Designing a small helical binder for TsaE

An isoleucine flanked by prolines sits in a surface loop of TsaE, the tRNA threonylcarbamoyladenosine biosynthesis protein from Pseudomonadota. That loop and its surroundings are our target site, and our binder is a 64-residue miniprotein that meets it with two helices. All structures and outcomes here are computer predictions, and none has been measured.

The target sequence is: MEGEYLVRDASETQALGQSFAAVVTAPAMIHLQGDLGAGKTTFIQGMVRGFGTDVAVLSPTYTLVEEYTTKKGRVHHLDLYRISGPEEVESLGLRDRCGPEDIVLIEWPDRGGQAVPIPTWKVSLEYLDTGRSVSIAKTRE

The binder starts as: GDEEEMRRVQARMNELIAAYERRVLTNEELDEQMRLWFRLMELMARRRERRRREARGGGPAANQ

Each mutant is made from, and compared with, the working design, meaning the highest-ranked sequence so far.

Q: What does Y20E, in the binder's first helix, do?

A: The mutant ranks far lower. The binder's Tyr20 rests against the target's Ile118 and Thr139, and with glutamate no reliable bound arrangement emerges. A charged carboxylate is probably a poor substitute for a broad ring beside a nonpolar isoleucine.

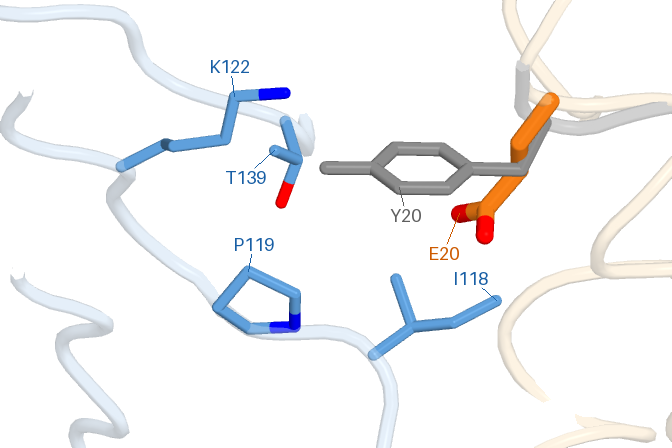
Y20E is laid onto the earlier pose, with the old side chain gray, the new one orange, and target residues Ile118, Pro119, Lys122 and Thr139 blue. The close-ups each come from a single predicted structure, whose polar contacts are dashed; the description keeps to bonds found in a majority of the models.

Q: What about Y20T together with Q33D in the second helix?

A: This is expected to be a weaker binder. Thr20 still touches the target's Ile118 but no longer reaches Thr139, while Asp33 keeps glutamine's contact with Ile118 and adds a hydrogen bond to its backbone. The binder's Val24 picks up the target's Arg140 and Glu141, but its Asp31 loses a salt bridge to Arg140. The losses apparently outweigh the gains.

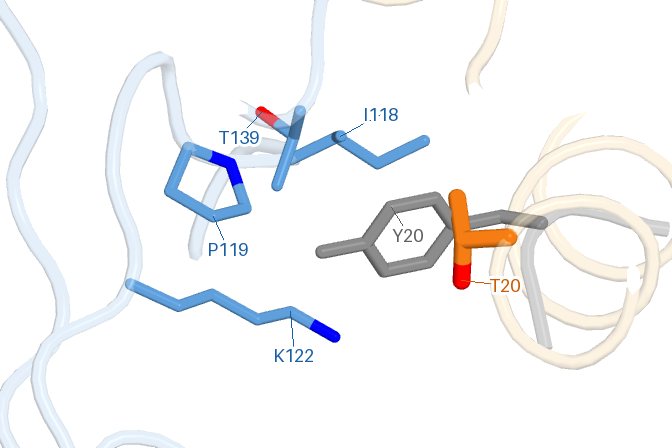
Y20T is shown beside the target's Ile118, Pro119, Lys122 and Thr139.

Q: How do M13S and N27Q, one in each helix, fare?

A: They rank far lower. The binder's Met13 only grazes the target's Gln114, as its Asn27 does Arg140 and Glu141, yet the mutant cannot be placed with confidence. Such faint contacts do not explain the result.

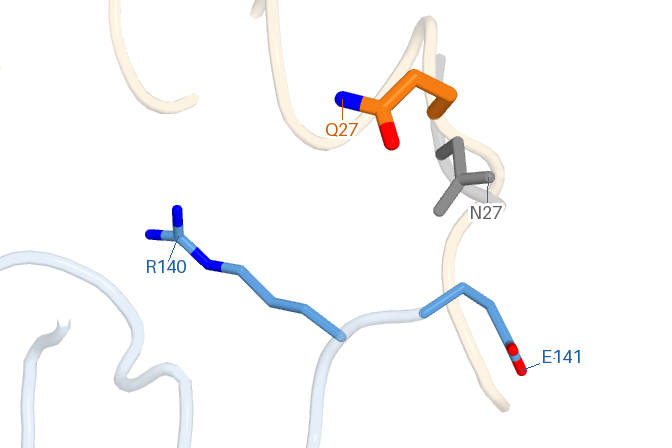
N27Q is shown near the target's Arg140 and Glu141.

Q: Suppose we combine Y20M with D31E, in the second helix?

A: A much weaker binder is expected, and its placement is uncertain. Methionine puts a flexible chain where the ring meets the target's Ile118 and Thr139. Glutamate keeps the charge that pairs Asp31 with the target's Arg140 but carries it farther out. Either change of shape could be responsible.

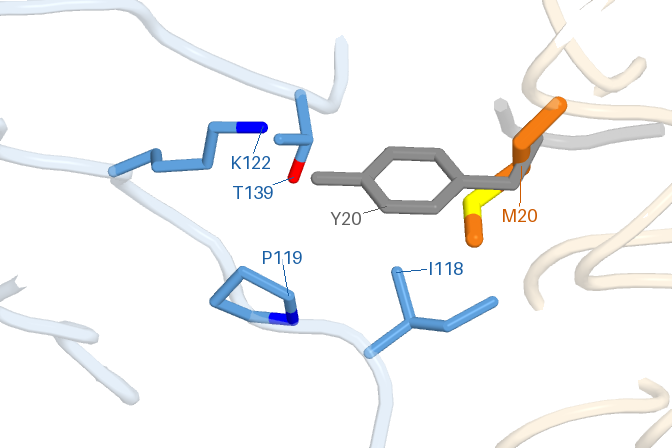
Y20M is laid onto the earlier pose beside the target's Ile118, Pro119, Lys122 and Thr139.

Q: And Y20T by itself?

A: It ranks far lower, with no dependable pose. Every replacement tried for Tyr20 removes the ring, which suggests that a large, flat side chain suits the target's Ile118 and Thr139. Notice that the drop is smaller when Q33D accompanies this edit, perhaps because Asp33 bonds to the target's backbone.

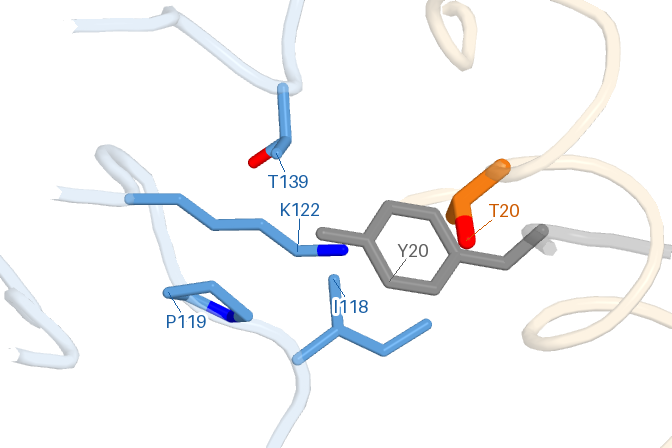
Y20T appears with the target's Ile118, Pro119, Lys122 and Thr139.

Q: What follows from W37V and E42T, both in the second helix?

A: The pair ranks lower. The binder's Trp37 lies against the target's Leu94, Arg95, Cys98, Ala115 and Pro117, and hydrogen bonds to the Ala115 backbone. Valine, small and with no side-chain donor, reaches only Ala115 and Pro117. Thr42 hydrogen bonds to Arg95, which Glu42 merely brushes, and the binder's Val24 and Leu30 gain contacts, but its Gln10 lets go of the target's Gln114. Losing the indole is a plausible cause, though the edits are not tested separately.

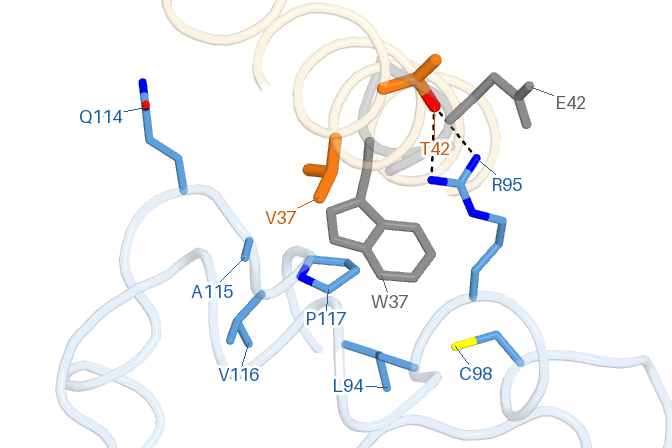
W37V and E42T are shown with target residues including Leu94, Arg95, Cys98, Ala115 and Pro117.

Q: Where do Q10E, in the first helix, and Q33N leave us?

A: The mutant ranks about the same, so we keep the starting sequence. Glu10 still lies against the target's Gln114 and bonds to it through its own backbone, but glutamine's side-chain hydrogen bond is gone. Asn33 adds a bond to the backbone of the target's Ile118, and the binder's Val24 meets Glu141. These changes may simply cancel.

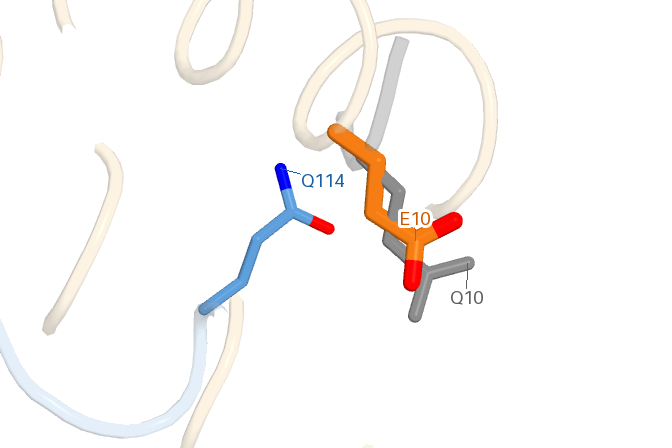
Q10E is shown next to the target's Gln114.

Q: What happens with R47V, farther along the second helix?

A: We expect a weaker binder. Arg47 forms a salt bridge with the target's Glu87, which a short, uncharged valine cannot do, and the mutant has no clear predicted position. The charge pair probably helps secure this end of the helix.

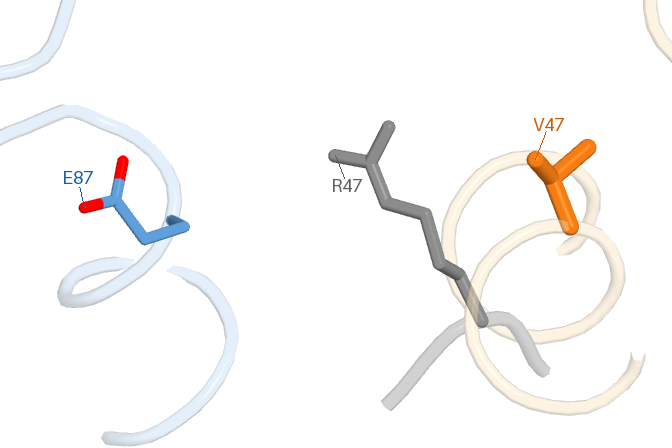
R47V is shown next to the target's Glu87.

Q: How about two valines in the second helix, L30V and Q33V?

A: This mutant ranks far lower. Leu30 leans on the target's Arg140 and Gln33 on its Ile118, and without them no trustworthy complex is predicted. Valine is shorter than both and less comfortable in a helix, so lost reach or a less stable helix could be at work.

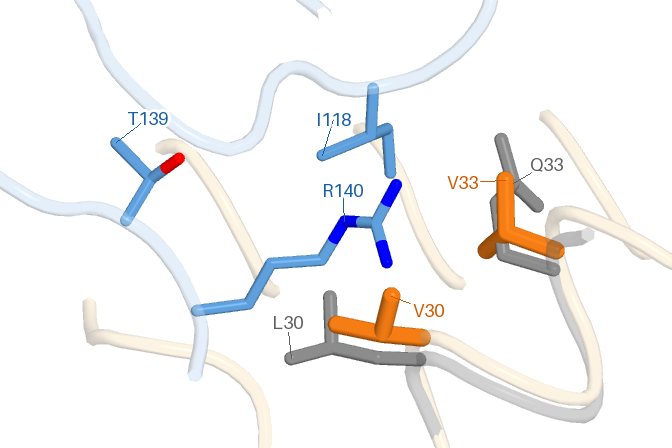
L30V and Q33V are shown with the target's Ile118, Thr139 and Arg140.

Q: What does L30Y do?

A: It is expected to be a stronger binder and becomes the working design. Where leucine lies against the target's Arg140 alone, Tyr30 also covers Ile118, Pro119 and Thr120 and hydrogen bonds to the Ile118 backbone. In the binder's loop, Val24 now touches Arg140, and Leu25 pairs backbone to backbone with the target's Thr139 and Glu141. A ring tipped with a hydroxyl seems to bridge these two stretches of the target.

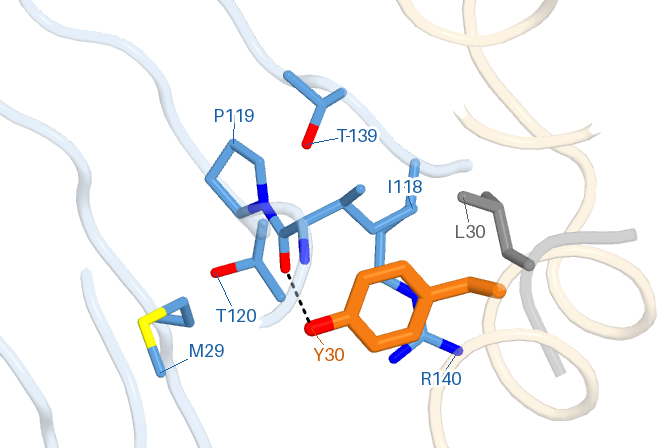
L30Y is shown among the target's Met29, Ile118, Pro119, Thr120, Thr139 and Arg140.

Q: What if that position takes a positive charge, Y30R?

A: The mutant ranks far lower and finds no convincing pose. Arginine is long and can donate hydrogen bonds, but it lacks the ring that covers the target's Ile118 and Pro119, and the target's Arg140 may repel it.

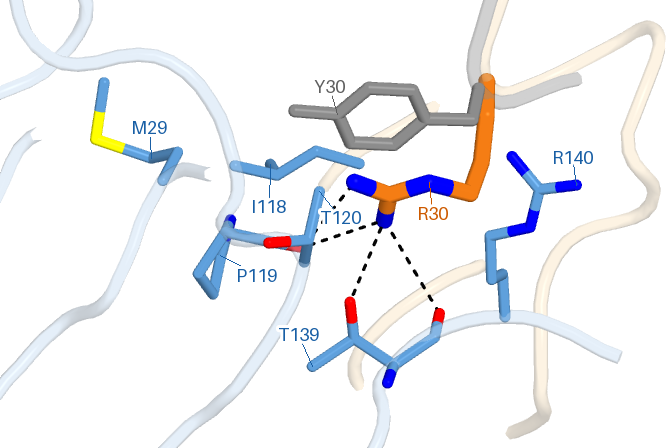
Y30R is shown among the target's Met29, Ile118, Pro119, Thr120, Thr139 and Arg140.

Q: And a negative charge, Y30E?

A: This too is expected to be a much weaker binder, again with no reliable placement. Glutamate could in principle pair with the target's Arg140, but it gives up tyrosine's broad contact with Ile118, Pro119 and Thr120. Since both charges fare badly, the position probably depends more on shape and packing.

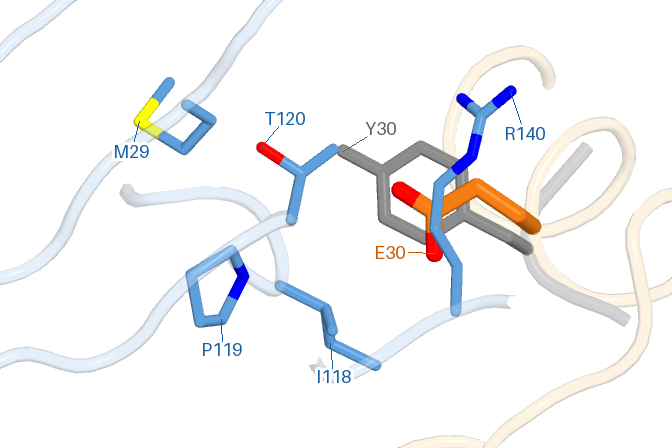
Y30E is shown among the target's Met29, Ile118, Pro119, Thr120 and Arg140.

Q: How does M44R, in the second helix, turn out?

A: It ranks higher, so the working design now carries L30Y and M44R. Met44 rests on the target's Pro86 and Glu87, whereas Arg44 lies along Glu90 and forms a salt bridge with it. A positive charge plausibly suits this acidic helix. Elsewhere, the binder's Ile17 and Leu25 gain contact with the target's Ile118, while its Gln10 and Leu40 give up contacts with Gln114.

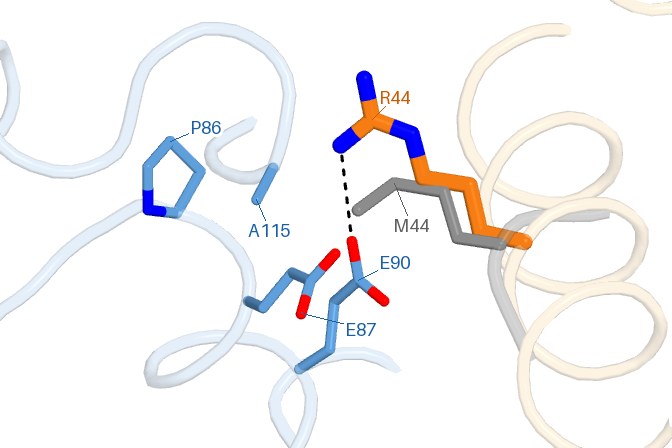
M44R is shown with the target's Pro86, Glu87, Glu90 and Ala115.

Q: What do we get from I17S, in the first helix, with Y30W?

A: The prediction is a weaker binder. Ile17 sits against the target's Gln114 and Ile118, while serine scarcely reaches Ile118. Trp30 still covers the target's Ile118, Thr120 and Arg140, but its hydrogen bond goes to the backbone of Pro119 instead of Ile118. The cost could lie in the lost nonpolar contact, the bulkier ring, or both.

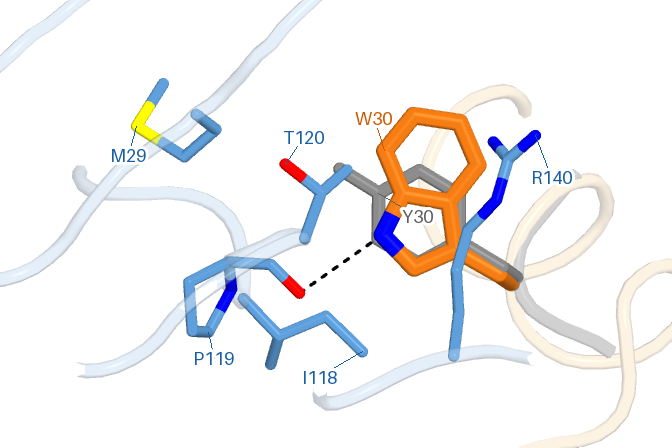
Y30W is shown among the target's Met29, Ile118, Pro119, Thr120 and Arg140.

Q: What about L25P, in the loop between the helices, with Y30F?

A: Together they rank far lower, and the complex becomes uncertain. Leu25 touches the target's Ile118 and shares backbone hydrogen bonds with Thr139 and Glu141, but proline has no amide hydrogen to offer. Phenylalanine lacks the hydroxyl that links Tyr30 to the Ile118 backbone. Both edits remove a donor, and we cannot say which matters more.

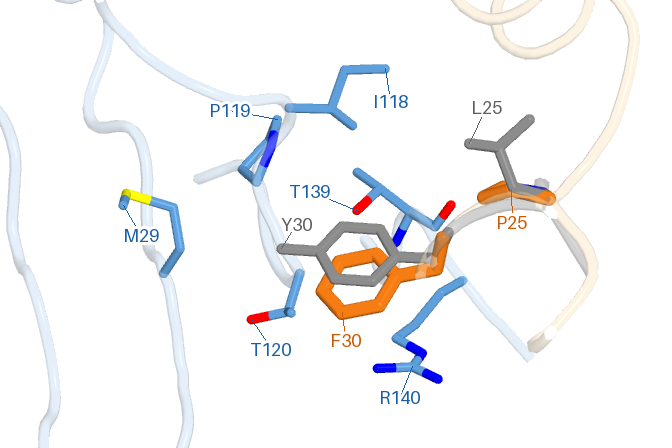
Y30F and L25P are laid onto the earlier pose near target residues including Ile118, Pro119, Thr139 and Arg140.

Q: How does Y30M compare?

A: It ranks lower. Methionine keeps contact with the target's Ile118 and Arg140 but loses Pro119, Thr120 and the hydrogen bond, and the binder's Tyr20 parts from the target's Lys122. An uncharged, flexible chain appears to do only part of tyrosine's job.

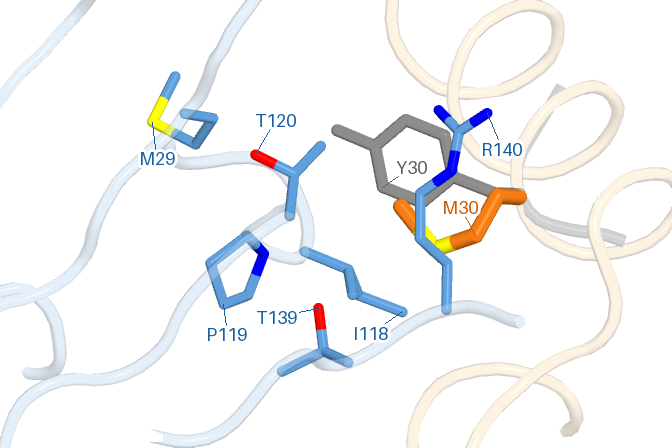
Y30M is shown among the target's Met29, Ile118, Pro119, Thr120, Thr139 and Arg140.

Q: What happens when Q33H is paired with R44M, a return to methionine?

A: The mutant is expected to be a stronger binder and becomes the working design. His33 keeps glutamine's contact with the target's Ile118, bonds to its backbone and also reaches Pro117. Met44 trades the salt bridge for packing against the target's Pro86, Glu87 and Glu90. The binder's Gln10 and Leu40 recover their contacts with the target's Gln114, while Trp37 loses a hydrogen bond to that residue's backbone. Only Q33H separates this sequence from the lower-ranked L30Y mutant, so histidine evidently helps. How it would fare alongside Arg44 is untested.

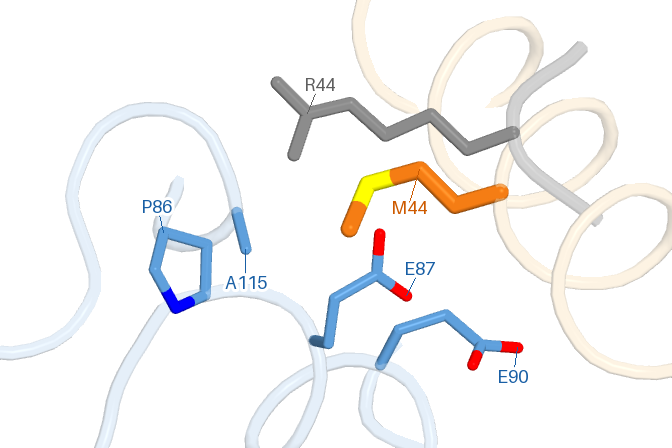
R44M is shown with the target's Pro86, Glu87, Glu90 and Ala115.

This design, carrying L30Y and Q33H, is the best overall. It ranks far higher than the start, and its interface is predicted with confidence.

Its sequence is: GDEEEMRRVQARMNELIAAYERRVLTNEEYDEHMRLWFRLMELMARRRERRRREARGGGPAANQ

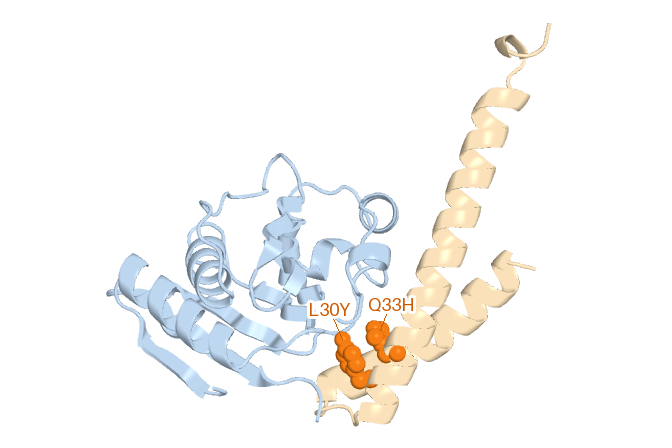
The whole final complex shows the target in pale blue and the binder in pale orange, with the L30Y and Q33H side chains as orange spheres.

What, then, does TsaE want from a binder? The predictions favor surrounding the target's Ile118 with rings and nonpolar side chains while bonding to its backbone. On the binder, that means tyrosine at positions 20 and 30 and histidine at 33, supported by Ile17 and by a Leu25 whose backbone can pair with the target's Thr139 and Glu141.

Farther along, they favor keeping the binder's large Trp37 between the target's Arg95 and Pro117, and its Arg47 opposite Glu87, with methionine or arginine at position 44. They disfavor shrinking Tyr20, placing either charge at position 30, and removing the positive charge at 47. On the less direct evidence of paired edits, they also advise against proline at 25, valine at 30, 33 or 37, and treating Met13 and Asn27 as free to change.